# Nanobody substitutions against a PIN domain-containing protein

Target, a PIN domain-containing protein (possibly a single domain of it): MKLTLKVETADTAYEVVTNLYVIILWERKYKRKASDMAAGIGVEDLAFMAYEASKLNKIVVPADFDSFVKGLTNIEVVDTEAVNPT

Starting nanobody, numbered sequentially along the chain: QVQLQESGGGLVQAGGSLRLTCALSERSISLLILGWFRQPPGKEREFVASLLATLDVSHYTDSVKGRFTISRDNAENTLYLQMNSLKTEDTAVYYCAAVRIGKINPASEYEYWGQGTQVTVSS

Modelled complex:
């Protein structure tokens, strides 16, 4: 269960990949089931998952989520790698 | 950009099963929220099921929970709706739909639609 997110700030751009733990953190934070994302997914959802995934991958980010959000210039979901075994 | 083509509709007796297939033309299927909608005779189109494909999480309308299963095959660029324990009230034109998630999108508005496939459940 992975979502690849491209995070852009004024100074840098990088990609992070979510995992099950990040999804559980989202469920705890918003008190919603992960299945509710299938009914719609918003910018805050992407930002939260990117923030927690960044911390998990040891990427330096602001100490709190609001500061991380204030620094974003763009966030987007990018394509997973093609499933094409050679 | 994204083209959708449904198949697998038909006539089936109540209690039976049917599997709908939606072929997608785009290699970016994993970025899409994929969905099935239906339009019963004389009624407005209504939500059936959706899949956030990259996370493999699904959402269902209450009337189909436990009977219908949405799934996908990334290698084939294909969305499925497995419909079990069919009832006469499931009779409708079924549409597959997709919306791109990415740069700042609004929740739940589907951008791409198929032409529909008829499902008729006889008593």
């Amino acid at each position: 269960m992975k979502l690849t997110l491209k995070v852009e700030t004024a100074d840098t751009a990088y990609e992070v990949v979510t995992n099950l733990y990040v999804i559980i953190l989202w469920e705890r934070k918003y008190k919603r089931k992960a299945s509710d994302m299938a009914a719609g997914i918003g910018v805050e959802d992407l930002a939260f998952m990117a923030y927690e995934a960044s911390k998990l991958n040891k990427i330096v980010v602001p100490a709190d989520f609001d500061s991380f959000v204030k620094g974003l210039t763009n966030i987007e979901v990018v394509d997973t790698e093609a499933v094409n075994p050679t | 950009q994204v083209q959708l083509q449904e198949s697998g509709g038909g006539l089936v007796q109540a209690g039976g099963s049917l599997r709908l297939t939606c072929a997608l033309s785009e290699r970016s299927i994993s970025l899409l929220i994929l969905g099935w909608f239906r339009q019963p005779p004389g009624k407005e189109r209504e939500f059936v099921a959706s899949l956030l494909a990259t996370l493999d999480v699904s959402h269902y309308t209450d009337s189909v929970k436990g009977r219908f299963t949405i799934s996908r095959d990334n290698a084939e660029n294909t969305l499925y709706l497995q419909m079990n324990s069919l009832k006469t009230e499931d009779t409708a034109v079924y549409y597959c739909a997709a919306v791109r998630i990415g740069k700042i999108n609004p929740a739940s508005e589907y951008e791409y639609w198929g032409q529909g496939t008829q499902v008729t459940v006889s008593s």

All structures and substitution effects here are computational predictions, not measurements.

## Design 1

Ser50Asp adds a negative charge to the binder's CDR2. The starting nanobody has no reliable placement on the target, so its contacts are unknown. The substitution is predicted to diminish binding. Placement stays uncertain, offering no explanation.

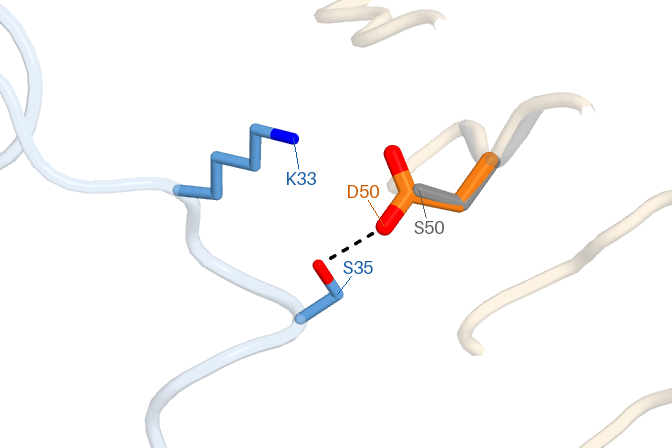
Ser50Asp near target Lys33 and Ser35 (blue), with the old side chain gray, the new one orange and the old binder overlaid on the new pose. These views use one predicted model apiece and draw its polar contacts as dashes; the text follows the consensus of the predictions, so the two can differ.

## Design 2

Leu52Ser + Ile101Leu makes a CDR2 side chain polar and shifts the branching of one in CDR3. The modelled interaction gets weaker. No dependable pose emerges, and the two effects cannot be separated.

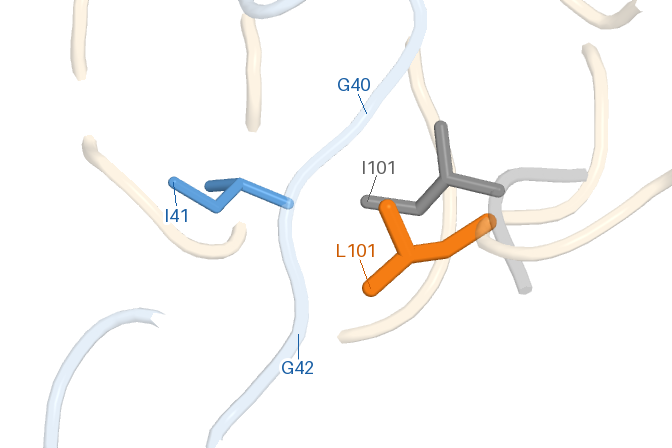
Ile101Leu near target Gly40, Ile41 and Gly42, with the old binder overlaid on the new pose.

## Design 3

Leu52Arg + Gly102Glu + Tyr110Ile adds charges to CDR2 and CDR3 and removes a CDR3 aromatic ring. Together they are predicted to diminish binding, with no trustworthy contacts to show why.

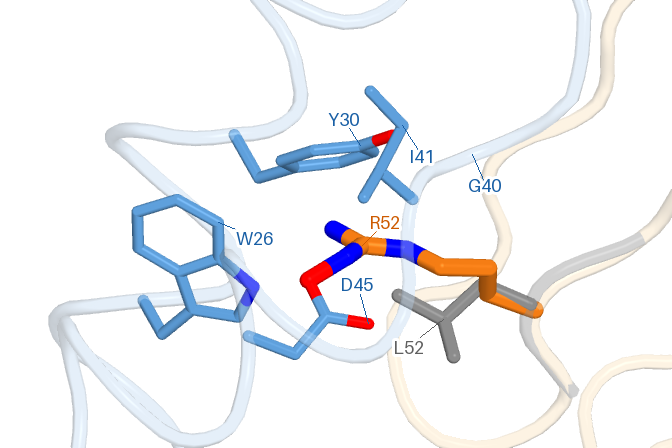
Leu52Arg near target Trp26, Tyr30 and Asp45, with the old binder overlaid on the new pose.

## Design 4

Ser50Leu replaces the small CDR2 serine with a branched hydrophobic residue. The modelled interaction weakens, and the pose remains unresolved. Since aspartate also loses here, size or the missing hydroxyl may matter.

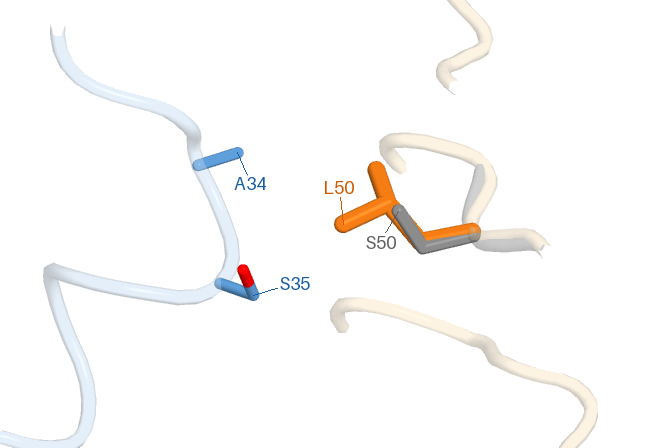
Ser50Leu near target Ala34 and Ser35, with the old binder overlaid on the new pose.

## Design 5

Leu51Lys + Ala107Leu puts a positive charge in CDR2 and more hydrophobic bulk in CDR3. Predicted binding is essentially unchanged and placement still doubtful. The starting nanobody remains the running best.

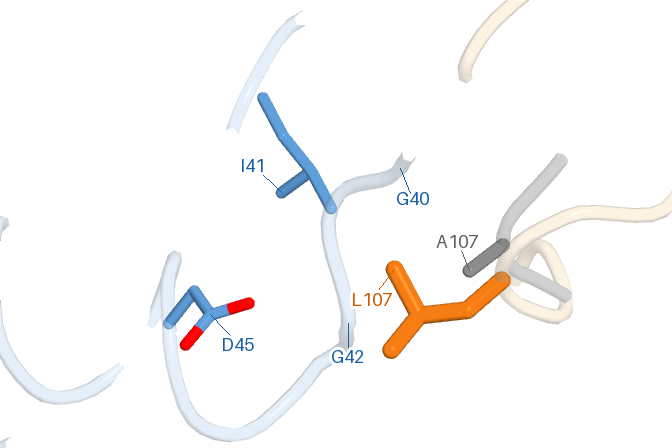
Ala107Leu near target Gly40, Ile41, Gly42 and Asp45.

## Design 6

Leu31Val + Ser50Lys shortens a CDR1 side chain and puts a long, charged one in CDR2. The pair is predicted to diminish binding, without a reliable pose. This fits a preference for binder Ser50, though either substitution could be responsible.

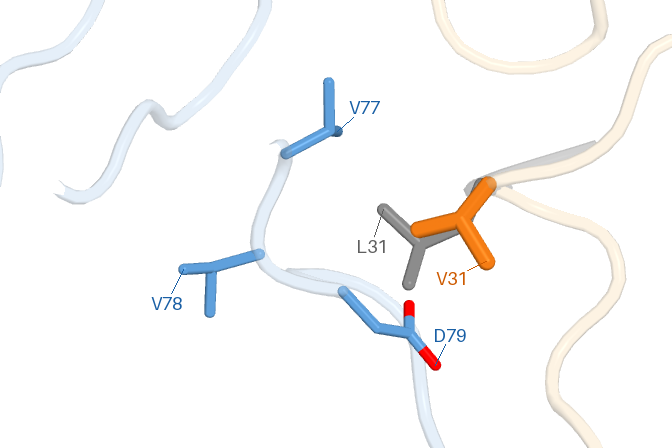
Leu31Val near target Val77, Val78 and Asp79.

## Design 7

Val57Pro + Ser58Arg + Asn105Ser constrains the CDR2 backbone, adds a neighbouring charge and trims a CDR3 side chain. The modelled interaction gets weaker, and the structure is too uncertain to suggest a cause.

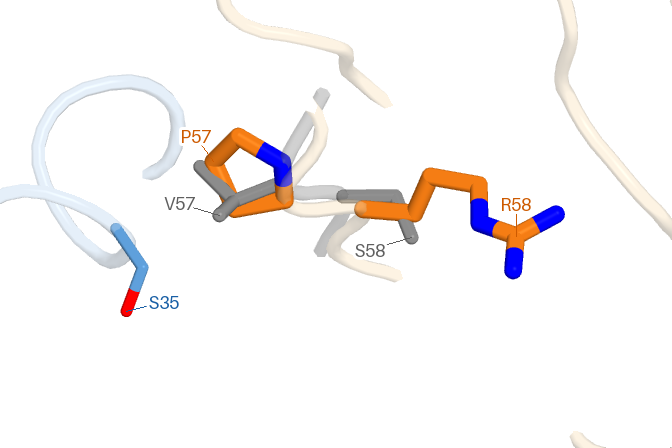
Val57Pro + Ser58Arg near target Ser35, with the old binder overlaid on the new pose.

## Design 8

Ser50Met + Val57Tyr enlarges two CDR2 side chains. Binding is predicted to diminish. Crowding at binder position 50 is plausible, but there are no dependable contacts to confirm it.

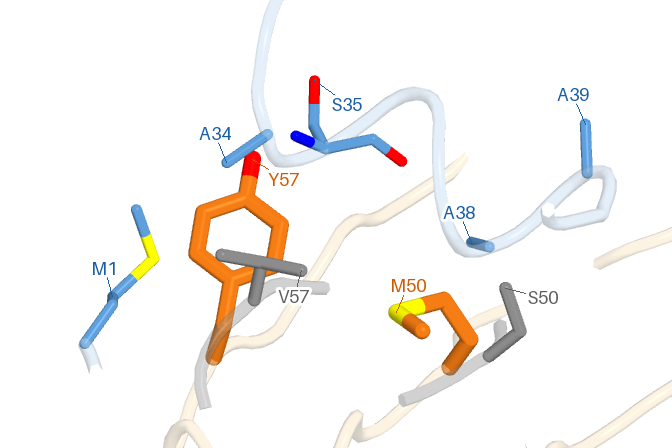
Ser50Met + Val57Tyr near target Met1, Ala34, Ser35, Ala38 and Ala39.

## Design 9

Leu31Arg + Ser50Tyr brings a charge into CDR1 and an aromatic ring into CDR2. The modelled interaction weakens, with placement unsettled. Added bulk at binder position 50 is again a suspect, though the arginine may contribute.

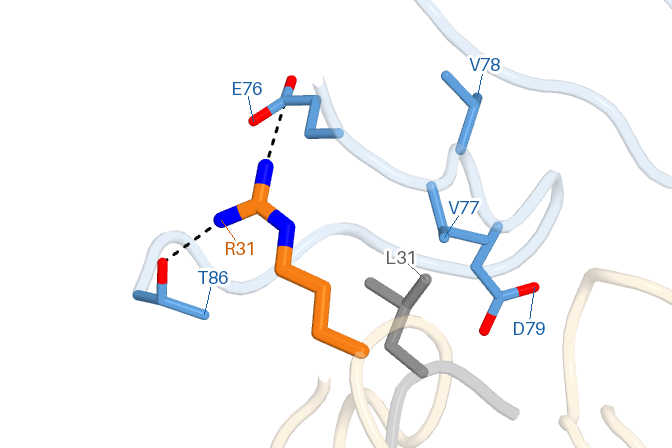
Leu31Arg near target Glu76, Val77, Val78 and Asp79.

## Design 10

Ser30Asn + Ser58Thr + Ala107Pro changes one residue in each CDR, all with unknown starting contacts. The combination is predicted to boost binding and becomes the running best.

The pose is now well defined. Binder Asn30 rests against target Asp79 and hydrogen-bonds to target Glu81. Binder Thr58 grazes target Ser35 and Ala38, while binder Pro107 makes no lasting contact. The amide's longer reach or proline's stiffening of CDR3 could help, but neither is tested alone.

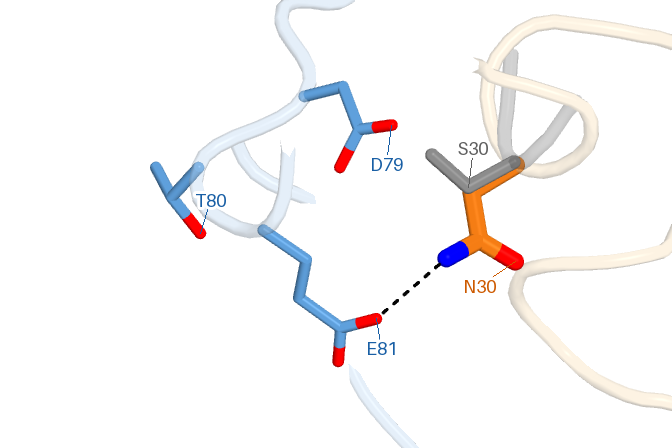
Ser30Asn near target Asp79, Thr80 and Glu81.

## Design 11

Val57Trp + Gly102Ala enlarges a CDR2 valine lying against target Ser35 and Ala38, and a CDR3 glycine skimming target Ile41, Val43 and Leu46. The modelled interaction gets weaker. The pose becomes unreliable, perhaps because one or both sites lack room.

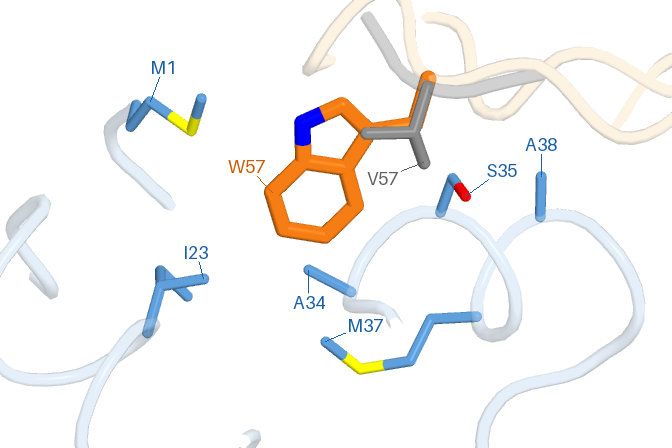
Val57Trp near target Met1, Ser35, Met37 and Ala38.

## Design 12

Ile33Trp + Thr58Asn + His59Phe alters CDR1 and CDR2. The isoleucine sits against target Gly40, the threonine brushes target Ser35 and Ala38, and the histidine meets target Ala39. The set is predicted to diminish binding sharply. No clear placement survives; tryptophan may be too large so near the target backbone, but its effect is not isolated.

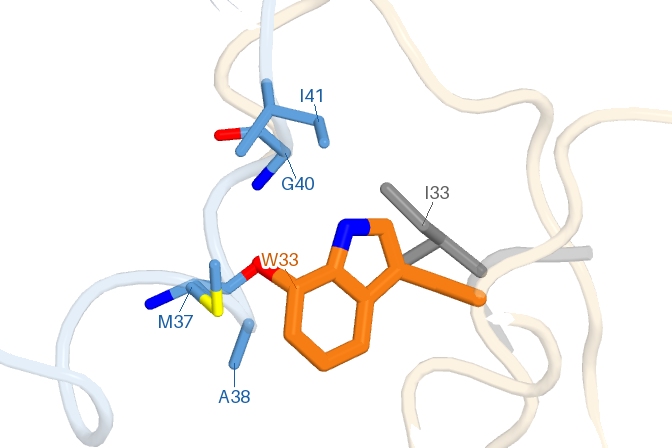
Ile33Trp near target Met37, Ala38, Gly40 and Ile41.

## Design 13

Leu52Met replaces a CDR2 leucine nestled against target Met37 and Ala38. The modelled interaction gets stronger, and the substitution is carried forward.

Methionine contacts target Met37 and Ile41, and binder Gly102 gains a backbone-to-backbone hydrogen bond with target Val43. Packing is lost between binder Ser28 and target Asp79, and between binder Val57 and target Ala38. The flexible, unbranched chain probably fits this hydrophobic patch better, letting CDR3 settle.

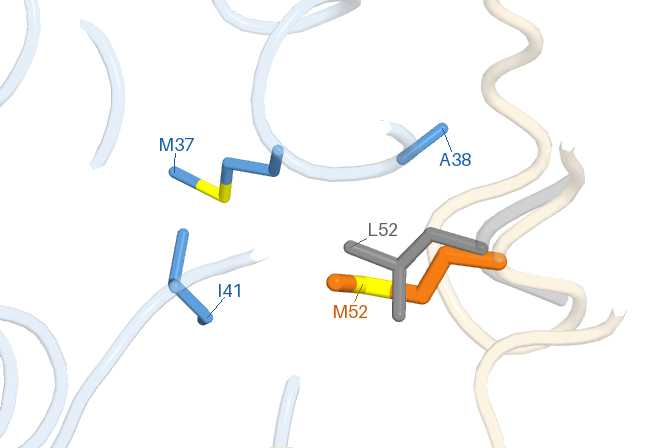
Leu52Met near target Met37, Ala38 and Ile41.

## Design 14

Ser28Ala + Thr54Ala removes two hydroxyls. The CDR1 serine hydrogen-bonds to target Asp79; the CDR2 threonine hydrogen-bonds to the backbone of target Lys2 and leans on target Leu3. The pair is predicted to boost binding and joins the running best.

Binder Ala28 has no persistent contact, while binder Ala54 forms a backbone-to-backbone hydrogen bond with target Lys2. A smaller residue may let the main chains approach, although either substitution could supply the gain.

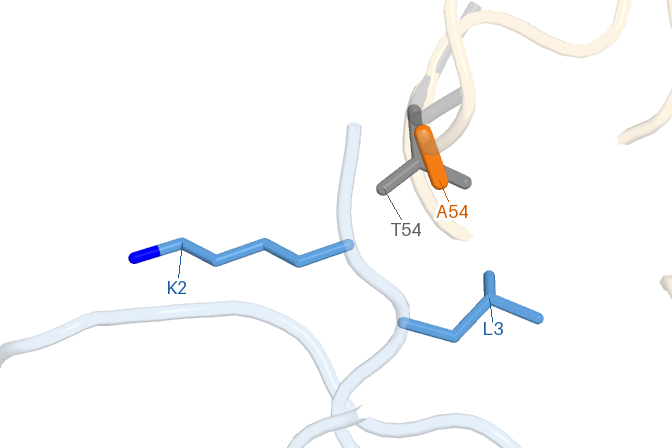
Thr54Ala near target Lys2 and Leu3.

## Design 15

Met52Phe + Ile101Val + Ile104Ser changes three hydrophobic contacts. CDR2 Met52 touches target Met37 and Ile41; in CDR3, Ile101 touches target Ile41 and Val77, and Ile104 touches target Val43. The modelled interaction gets much weaker.

Phenylalanine adds contacts with target Leu3 and Ala38, valine retains its predecessor's partners, and serine only grazes target Val43. Binder Leu55 loses its packing against target Lys2. The rigid ring may displace CDR2, or the smaller CDR3 residues may fit too loosely.

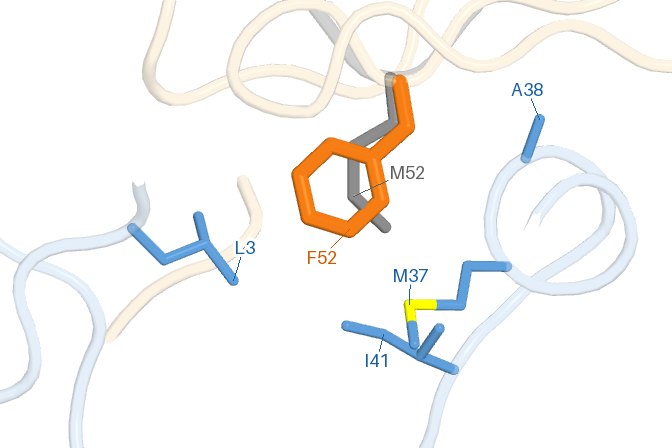
Met52Phe near target Leu3, Met37, Ala38 and Ile41.

## Design 16

Leu55Met + Ile104Ser replaces a CDR2 leucine lodged among target Met1, Lys2, Leu3, Ile23 and Met37, and the CDR3 isoleucine beside target Val43. Together they are predicted to boost binding, and both are kept.

Methionine retains all of leucine's partners, possibly with an easier fit, while serine hydrogen-bonds to the backbone of target Ile41. Neither earns sole credit, but Ile104Ser alone now seems unlikely to explain design 15.

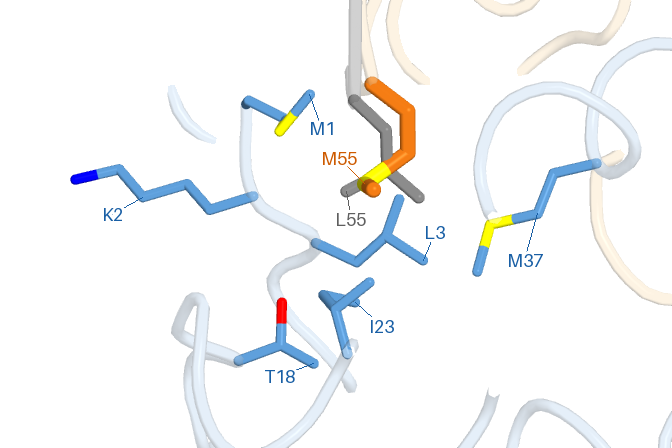
Leu55Met near target Met1, Lys2, Leu3, Ile23 and Met37.

## Design 17

Asn105Pro replaces a CDR3 residue with no consistent target contact. The modelled interaction stays about level, so the running best keeps asparagine.

Proline meets target Gly42, binder Pro106 reaches target Arg32 and Gly40, and binder Ser108 hydrogen-bonds to the backbone of target Ala39. However, binder His59 leaves target Ala38 and Ala39, and binder Ser104 loses its hydrogen bond. Gains and losses apparently cancel.

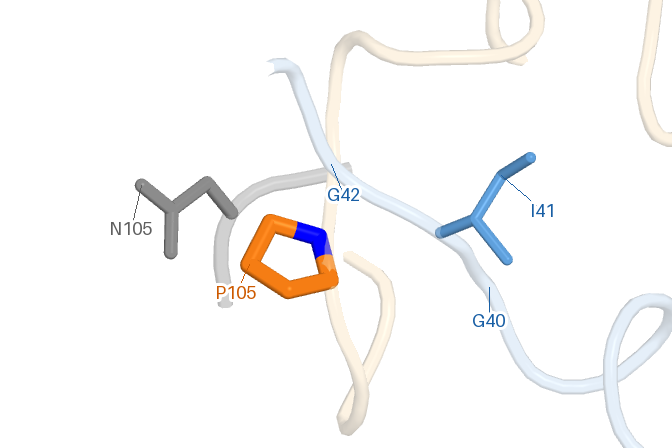
Asn105Pro near target Gly40, Ile41 and Gly42.

## Design 18

Arg27Tyr + Leu31Phe + Val57Leu spans CDR1 and CDR2. The arginine has no stable contact, the leucine lies along target Val77, Val78 and Asp79, and the valine meets target Ser35 and Ala38. Binding is predicted to diminish greatly.

Tyrosine remains unengaged, phenylalanine additionally reaches target Asn84, and binder Leu57 contacts target Met1, Ala34, Ser35 and Met37. Binder Met52 trades target Ile41 for Leu3, and binder Met55 loses target Lys2. The added bulk may push CDR2 out of position.

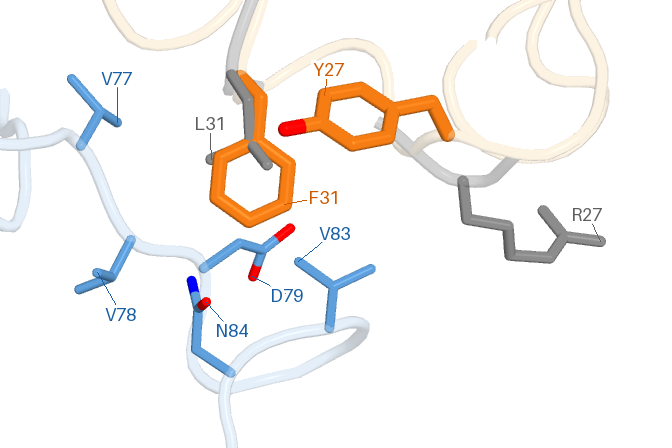
Arg27Tyr + Leu31Phe near target Val77, Val78, Asp79, Val83 and Asn84.

## Overall best and target preferences

Design 16 is best overall, with a confident pose and a much stronger modelled interaction than the start. It carries Ser28Ala + Ser30Asn + Leu52Met + Thr54Ala + Leu55Met + Ser58Thr + Ile104Ser + Ala107Pro.

Final sequence: QVQLQESGGGLVQAGGSLRLTCALSERAINLLILGWFRQPPGKEREFVASLMAAMDVTHYTDSVKGRFTISRDNAENTLYLQMNSLKTEDTAVYYCAAVRIGKSNPPSEYEYWGQGTQVTVSS

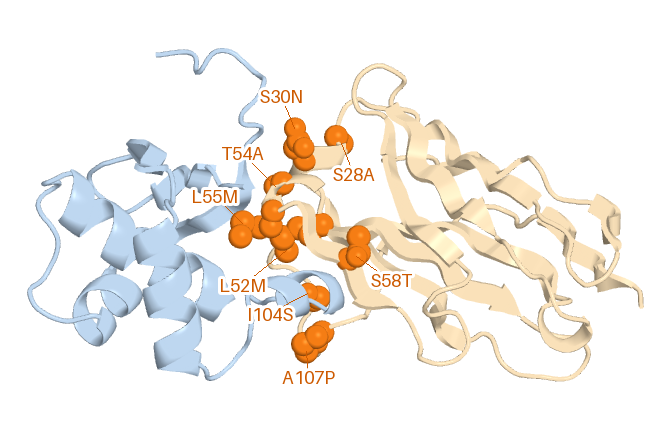
The final complex, with the target pale blue, the binder pale orange and side chains that differ from the start as orange spheres.

The predictions favor flexible hydrophobic side chains in CDR2: Met52 against target Met37, Ala38 and Ile41, and Met55 between the target's N-terminus and its helical residues Ile23 and Met37. Moderately sized aliphatic residues support them, with binder Leu31 along target Val77 to Asp79, binder Ile101 bridging target Ile41 and Val77, and binder Val57 against target Ser35 and Ala38. Binder His59 covers target Ala38 and Ala39.

They also favor small residues that hydrogen-bond to the target's backbone: binder Ser50 to target Ala38, and binder Gly102 and Ser104 to target Ile41.

The clearest change to avoid is enlarging binder Ser50. Aromatic residues at binder positions 31, 33, 52 and 57 also appear disfavored, though each is tested only in combination. Extra contacts bring no predicted gain here when they come with bulk that seems to disturb the existing fit.